# Fitting a minibinder to a strand edge of a NUDIX hydrolase

The binder covered an exposed β-strand edge and the neighboring helix of a NUDIX hydrolase from a Candidatus Aenigmatarchaeota archaeon. This surface offered backbone hydrogen-bonding partners and a hydrophobic patch among charged side chains.

Target sequence: MIKKWKLVKSRQLFNGNRIAVRKDTLKIHNGRITDYEILECPDFVGIIAVTKDRKILFVQQYRPALDEITLEVPAGAVDKGETAKIAALRELEEETGYKAGKIKEIAHYHSLIGRSASKTTVFLATNLRTAKEKAKEDENEFLEVVEIDLKKAFELVRKGEINSAPSVAGIFGVQSLGLIS

Starting minibinder, 93 residues: GILLNIAAAEDDDEIVFLVRLRDPRGRELSVDGRARLAQSLAEQEELVRAQARRVRREARRWLRSVGRDDEELADFVRDQAERYLSEIAAAAQ

Co-folded model of the target and the binder:
């Protein structure tokens, strides 16, 4: 039977602006001591936003970790004190300029389960309207919004050409649940 | 001047919403919440008004904290929140 290990001590190894790393020293059920690096980062959301003419909103952005321009669904960190649903409404508007009239959770998962407690929640957003009153634009200076036909978006995810985790989970989630076709 | 942004959306049997205020110096208020979707129009209007009153209270406290003791602006924020929530509620019905 698998049992939880016991935390003996914990110390911070690194404190950055957006992430931190701690080292946990743990006692395993057989008495052995092991160290484990844990990534501390926020929870995240992703949004599958579907327009009335059956297109899905994506954003292009540069990802330094990949050194690539990616195509991903709108996504972002959940702010302290904010629920995932509220973060989804905020991130959608900030990154695309759209407000959703309807929102529904369709998936959630651990963002990097081997090293972090972070969770990502993915929402379907429909009844979209363009924002007449602009949200803050600072983050949008580095994003380009792309609308892709629903059928084409499914193919791009299936082929792995759109491959961020929120895009994959959300697109397959929508398809699996029969929420749009 | 003070910038007002409101987001509201139907989520199953409730309305989720976010009201944000920002002053010229970049200080911000975020008020979020939810209002249940009711079956009668009268009950729905009462639930929406209750949330709008809460938004007004939070907006007034924040306005005072940033040096803007402005009852008319707090009333405007309440009225806009009520309008946004009512529109989502009507579309959900």
């Amino acid at each position: 039977m698998i049992k939880k290990w016991k935390l003996v001590k914990s110390r911070q190894l690194f404190n950055g602006n957006r992430i931190a790393v701690r080292k946990d020293t743990l006692k395993i059920h057989n008495g052995r001591i092991t160290d484990y690096e844990i990534l501390e980062c926020p929870d995240f959301v992703g949004i599958i936003a579907v327009t009335k003419d059956r297109k899905i909103l994506f954003v292009q952005q540069y990802r330094p970790a990949l050194d690539e321009i990616t195509l991903e669904v709108p996504a972002g960190a959940v702010d302290k004190g904010e629920t995932a649903k509220i973060a989804a409404l905020r991130e959608l508007e900030e990154e695309t300029g759209y407000k959703a009239g309807k929102i529904k959770e369709i998936a959630h998962y651990h963002s990097l389960i081997g090293r972090s407690a972070s969770k990502t929640t993915v929402f379907l957003a429909t009844n979209l309207r363009t924002a007449k009153e602009k949200a803050k634009e600072d983050e949008n200076e580095f994003l380009e919004v792309v609308e892709i036909d629903l059928k084409k978006a499914f193919e791009l995810v299936r082929k792995g050409e759109i491959n961020s985790a929120p895009s994959v989970a959300g697109i397959f989630g929508v398809q699996s649940l029969g929420l749009i076709s | 001047g003070i910038l007002l942004n409101i987001a509201a959306a139907e989520d199953d049997d409730e309305i989720v919403f976010l009201v944000r205020l920002r002053d010229p110096r970049g200080r911000e208020l975020s008020v979020d919440g939810r209002a249940r979707l009711a079956q009668s129009l009268a009950e729905q209007e009462e639930l929406v008004r209750a949330q709008a009153r809460r938004v007004r209270r939070e907006a007034r406290r924040w306005l005072r904290s940033v040096g803007r003791d402005d009852e008319e602006l707090a009333d405007f924020v309440r009225d806009q929140a009520e309008r946004y929530l009512s529109e989502i509620a009507a579309a959900a019905q």

The binder's first strand ran along target K99 to I103, while its second and third strands reached the target helix carrying I86, R90 and E94. All structures and effects described here were computed, and none was measured experimentally. Each step applied its replacements to the working design, meaning the best one so far, and was judged against it.

## 1. R20K/R22Q

On the binder's second strand, R20 formed a salt bridge with target E94, and R22 grazed target K136. Predicted binding was far weaker after these replacements, and they were dropped. The variant could not be placed reliably on the target. Lysine keeps the charge but may have lacked the reach and hydrogen-bonding geometry of arginine, although R22Q could also have contributed.

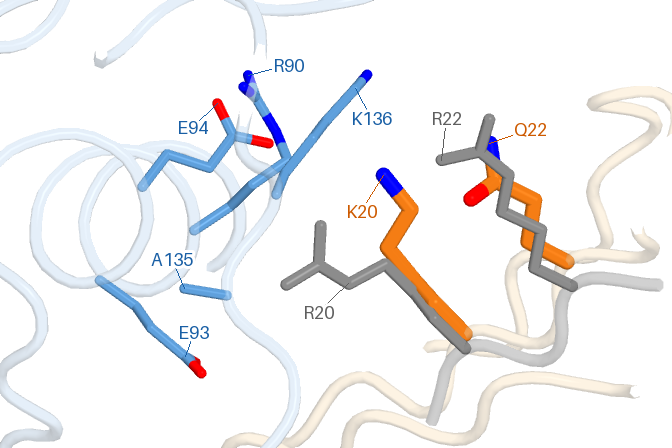
R20K/R22Q near target R90, E93, E94 and K136, with old side chains in gray, new ones in orange and target residues in blue. Here and below, any dashes link polar atoms that lie close in one sampled model; the text follows the consensus of the predictions, so the two can differ.

## 2. E10D/E87Q/I88A

Binder E10 paired its backbone with target G101 and I103. In the binder's second helix, E87 lightly touched target R129, and I88 brushed target G101. The variant was a much poorer predicted binder, with no dependable binding geometry. Aspartate is a poor strand former and may have disturbed the pairing, while alanine may have left the helix less well packed.

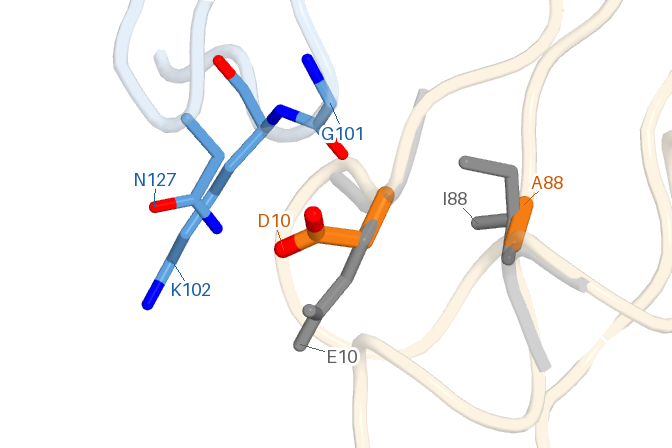
E10D/I88A overlaid on the earlier design's pose, beside target G101, K102 and N127.

## 3. D12S/E28D/D32E

The binder's loop residue D12 just reached target K104. On its third strand, E28 made a salt bridge with target K136 and D32 rested against target I86. Together the replacements were predicted to diminish binding sharply, and the new contacts were uncertain. Both strand positions stayed acidic, so side-chain length may have mattered, as may the altered loop.

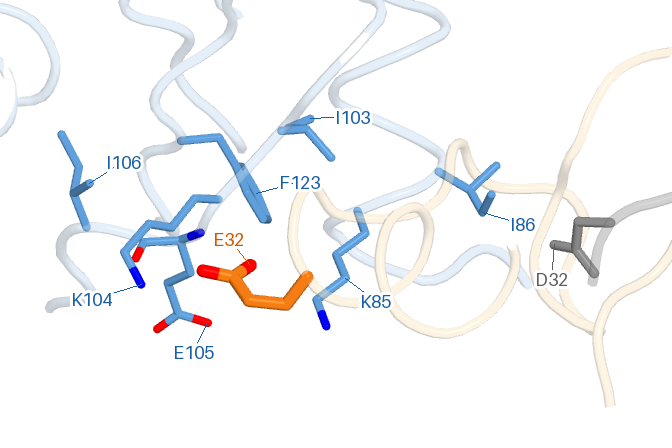
D32E superimposed on the earlier pose, with target residues including K85, I86 and I103.

## 4. D11R/D32T/Y84D

Binder D11 lay against target K85 and I103, forming a salt bridge with the lysine. Binder D32 contacted target I86, and Y84, in the binder's second helix, skimmed target K99. This set was expected to reduce affinity greatly. No trustworthy complex emerged. Arginine could have been repelled by K85, or losing the aromatic ring could have loosened the helix, but the effects were not separable.

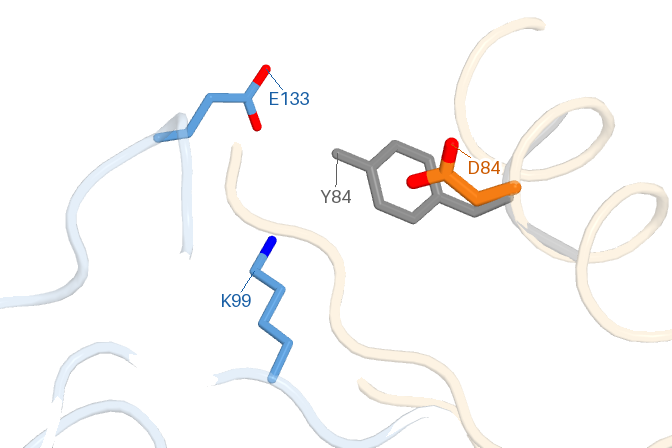
Y84D laid onto the earlier pose, near target K99 and E133.

## 5. L4E/A9S/E10W

All three positions belonged to the binder's first strand. L4 brushed target E133, A9 nestled against target G101, K102 and I103, and E10 supplied backbone pairing. Predicted binding became much weaker, and the binder's placement was unresolved. A polar hydroxyl may have suited the snug site of A9 poorly, though the new glutamate and the bulky tryptophan were also suspects.

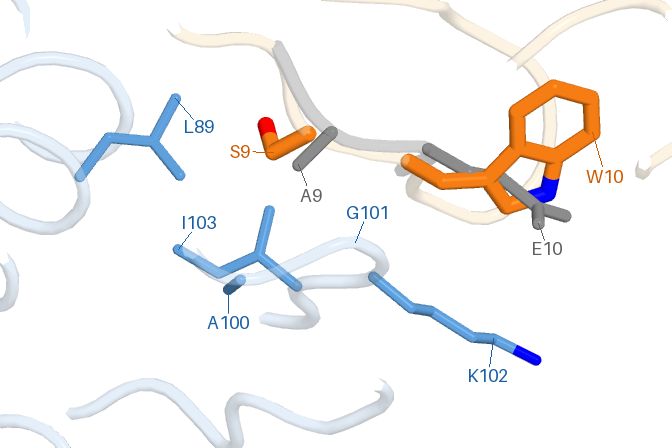
A9S/E10W on the earlier pose, with target L89 and A100 through I103.

## 6. A9S/F17M

Binder A9, tucked against the target strand, was replaced along with second-strand F17, which had only glancing contact with target I86. The result was a far poorer predicted binder that lacked a credible pose. Serine's recurrence suggested that position 9 preferred a plain methyl group, although methionine might also have supported the sheet less well than phenylalanine.

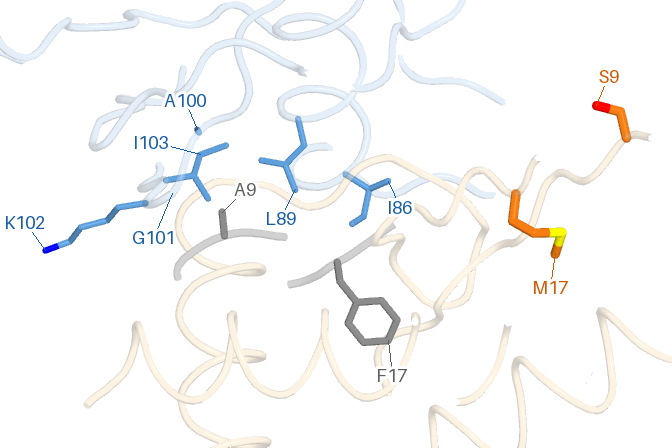
A9S/F17M overlaid on the earlier pose, near target I86, L89, G101 and I103.

## 7. L4F/Y84F

Binder L4 and Y84 sat at the margin of the interface, just touching target E133 and K99, respectively. Phenylalanine at both was predicted to diminish binding severely. The modelled complex was too uncertain to read. The tyrosine hydroxyl may have been useful, but such light starting contacts did not explain so large a loss.

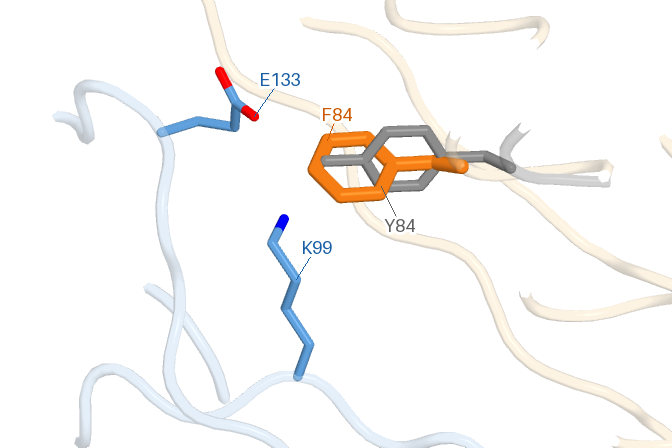
Y84F with target K99 and E133.

## 8. D12S/L18Q/Y84R

From the binder's second strand, L18 packed against target I86 and R90, while binder D12 and Y84 grazed target K104 and K99. The combination was expected to reduce affinity substantially, and the starting sequence remained the working design. No reliable arrangement was found. Glutamine would plausibly cover the hydrophobic I86 less well than leucine, though the other replacements may have shared the blame.

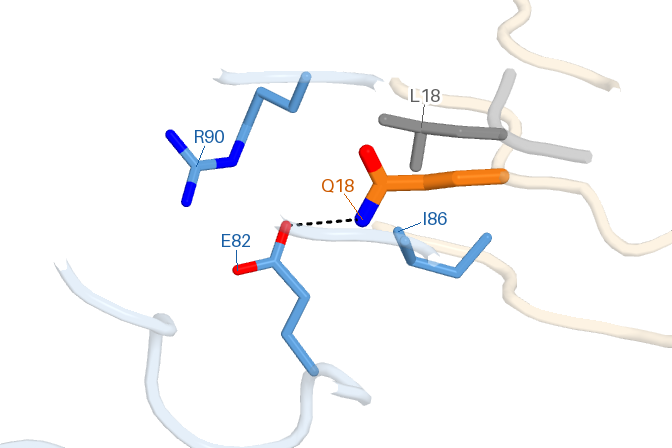
L18Q with target E82, I86 and R90.

## 9. A8G/A9M/D11E

Along the binder's first strand, A8 brushed target A100 and G101, A9 fitted against target G101 to I103, and D11 paired with target K85. Predicted binding was much weaker, with no well-defined interface. Glycine may have made the strand too flexible, and methionine may have crowded a space suited to alanine.

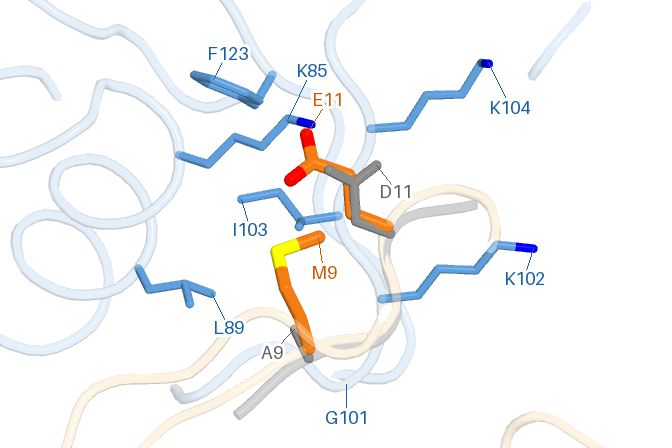
A9M/D11E placed on the earlier pose, near target K85, L89 and G101 through K104.

## 10. E10Q/D32T/A35L

Binder E10 was hydrogen-bonded through its backbone to target G101 and I103. On the binder's third strand, D32 leaned on target I86, and A35 had no persistent target contact. These replacements were predicted to boost binding greatly, and all three entered the working design.

Q10 kept the backbone pairing, T32 still packed against I86, and L35 stayed off the interface. Each new residue generally suits a β-strand better than the one it replaced, so a steadier sheet was a plausible cause. Threonine also offered I86 a methyl group in place of a charge. No single replacement could be credited.

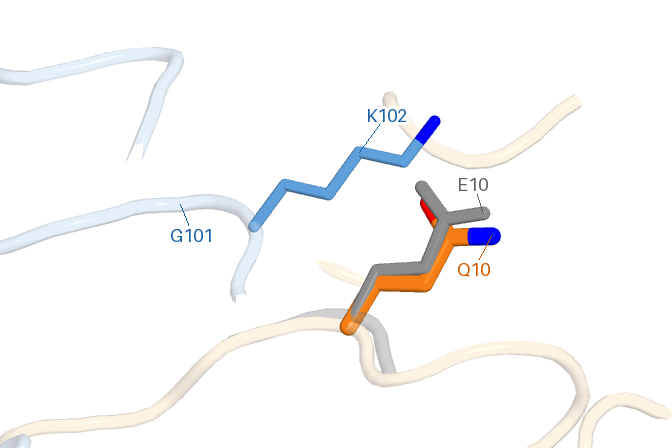
E10Q beside target G101 and K102.

## 11. L3F/D11Y

Binder L3 made no lasting contact with the target, whereas D11 touched target I103 and formed its salt bridge with K85. Predicted binding was essentially unchanged, so neither replacement was kept.

F3 reached target E133, and Y11 spread across target K85, I103, K104 and F123. Binder Q10, V16 and R20 also gained packing against target K102, K85 and R90, respectively. The added surface may simply have offset the lost salt bridge.

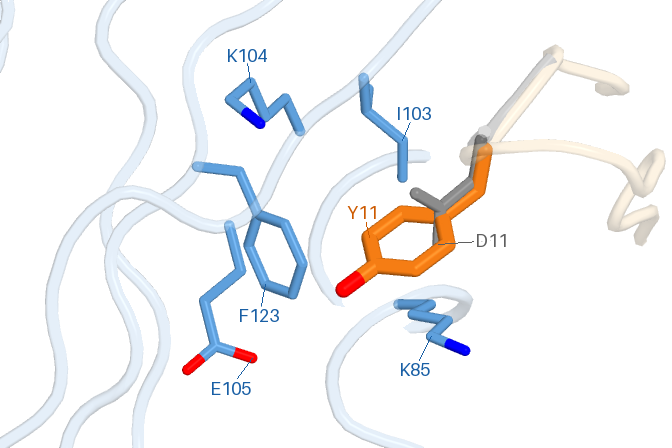
D11Y among target K85, I103, K104, E105 and F123.

## 12. A9F/F17K/L18I

In the working design, A9 sat against target L89 as well as G101 to I103. Binder L18 rested on target I86, which F17 only skimmed. This variant was a far poorer predicted binder, and its orientation was uncertain. Phenylalanine was probably too large for position 9, while the new lysine and the β-branched isoleucine could have disrupted packing around I86.

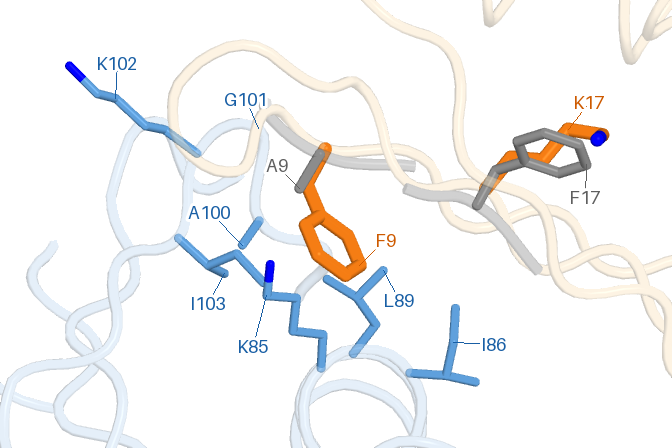
A9F/F17K superimposed on the earlier pose, near target K85, I86, L89 and A100 through I103.

## 13. L18E/R22L/Y84F

Binder L18 covered target I86, and R22 had no stable partner on the target. Binder Y84 now packed against target R129 and hydrogen-bonded to it. The replacements were expected to reduce affinity markedly and were discarded. No convincing pose remained. A charge beside I86 and the loss of the tyrosine hydroxyl were both reasonable explanations.

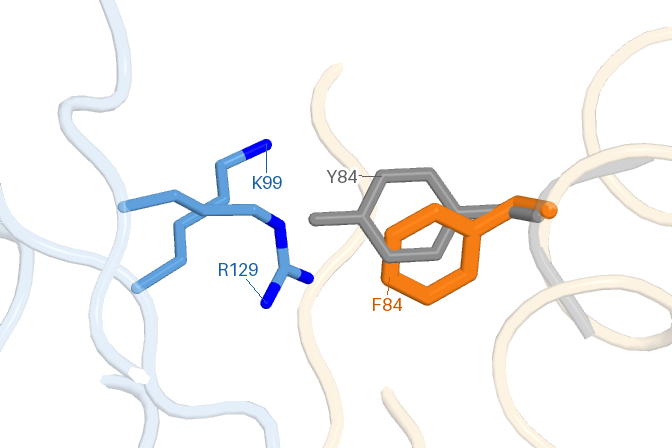
Y84F laid onto the earlier pose, with target K99 and R129.

## 14. N5D/A91E

On the binder's first strand, N5 hydrogen-bonded to target E93, while A91, near the end of its second helix, made no consistent contact. Predicted binding was stronger, and both replacements were carried forward.

D5 formed a salt bridge with target K99, despite lying near the like charge of E93. E91 paired with target R129, as did binder E87, and binder V16 gained packing against target K85. Matching these basic residues apparently outweighed the repulsion, although neither replacement was tested alone.

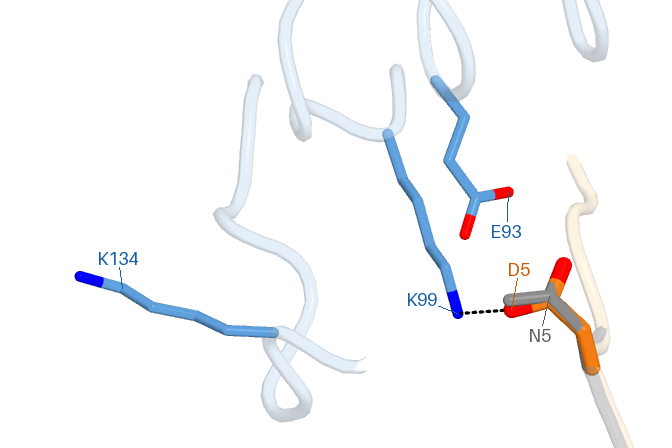
N5D with target E93, K99 and K134.

## 15. L4F/F17Y/V66I

Binder L4 and the first-helix residue V66 had no sustained target contacts, and F17 lightly touched target I86. The set was predicted to boost binding and joined the working design.

F4 and I66 made no steady contacts either, and Y17 still only grazed I86. Binder Y84 gained packing on target R129, while binder D11 and V16 lost theirs on target I103 and K85, respectively. These shifts did not clearly explain the gain. Since L4F was accommodated here, Y84F became the likelier culprit in step 7.

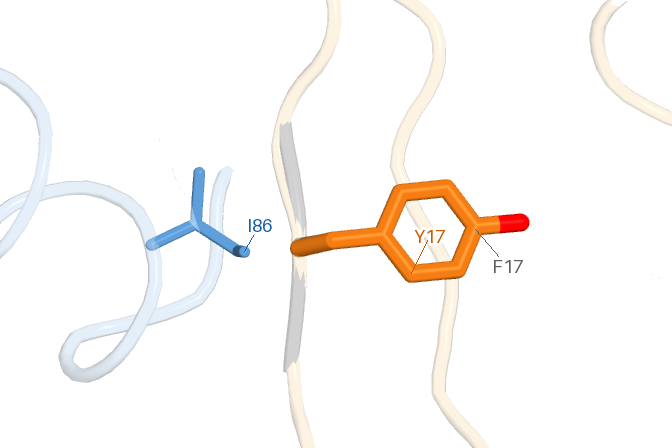
F17Y beside target I86.

## 16. A42G/E45R/R53E

These positions lay in the binder's first helix, and none engaged the target steadily. The variant was about as good a predicted binder as the working design and was not adopted. The new residues also stayed clear of the target, which probably explained why even charge reversals mattered little.

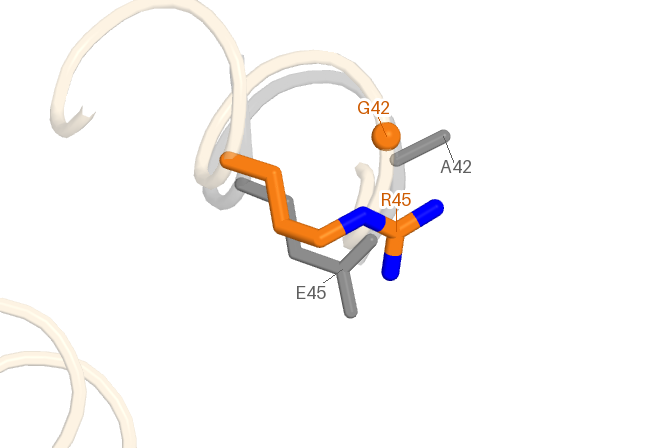
A42G/E45R, with no target residue close enough to draw.

## 17. A42G/E45R/E72A

Binder A42 and E45 were replaced together with E72 of the second helix, which likewise lacked a regular target contact. Predicted binding held about level, leaving the working design as it was. No new contacts appeared at these positions, consistent with their lying outside the binding face.

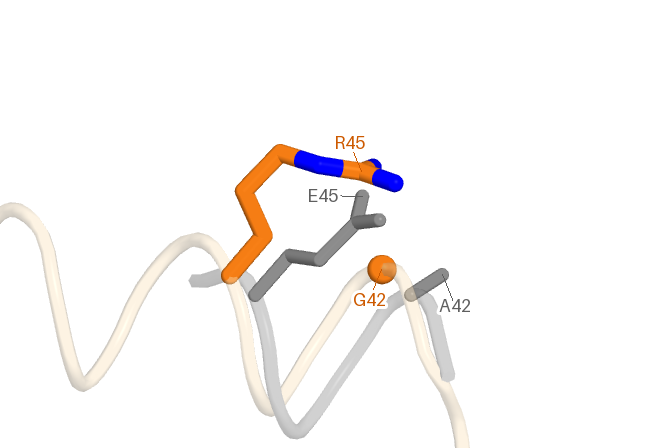
A42G/E45R in the binder, without any target residue in range.

## What the predictions favored

The best design came from step 15 and was a far better predicted binder than the start. It carried L4F/N5D/E10Q/F17Y/D32T/A35L/V66I/A91E.

Final sequence: GILFDIAAAQDDDEIVYLVRLRDPRGRELSVTGRLRLAQSLAEQEELVRAQARRVRREARRWLRSIGRDDEELADFVRDQAERYLSEIAAEAQ

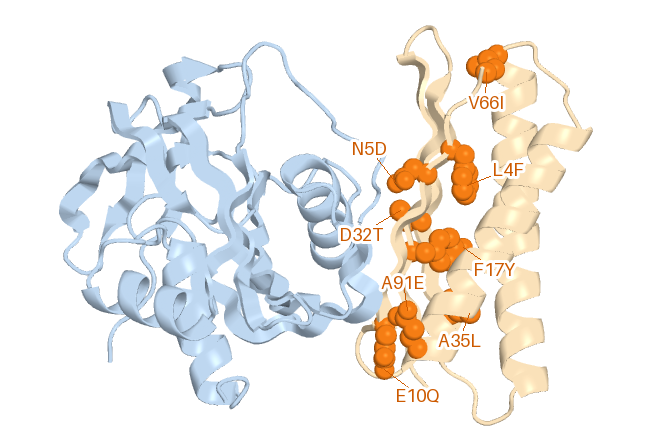
The whole final complex, with the target in pale blue, the binder in pale orange and side chains that differ from the start as orange spheres.

The predictions favored a binder strand paired with the target's edge, with I6 bonded through backbone to target K99 and Q10 to target G101 and I103. Between them they favored a small alanine at position 9. Leucine at 18 and threonine at 32 covered target I86, and tyrosine at 84 lay against target R129.

Complementary charges surrounded this center. Binder D5 met target K99, binder D11 and E14 met target K85, binder E87 and E91 met target R129, and binder R20 met target E93 and E94. Position 11 also accepted tyrosine alongside L3F, and the helical positions tried in steps 16 and 17 were permissive.

Every variant that replaced binder A9, L18 or Y84 had far weaker predicted binding, as did those with lysine at 20 or with aspartate or tryptophan at 10. Those replacements always came with others, so individual blame remained an inference. Still, the predictions favored avoiding them, preserving the strand pairing, and placing acidic side chains opposite the target's basic rim.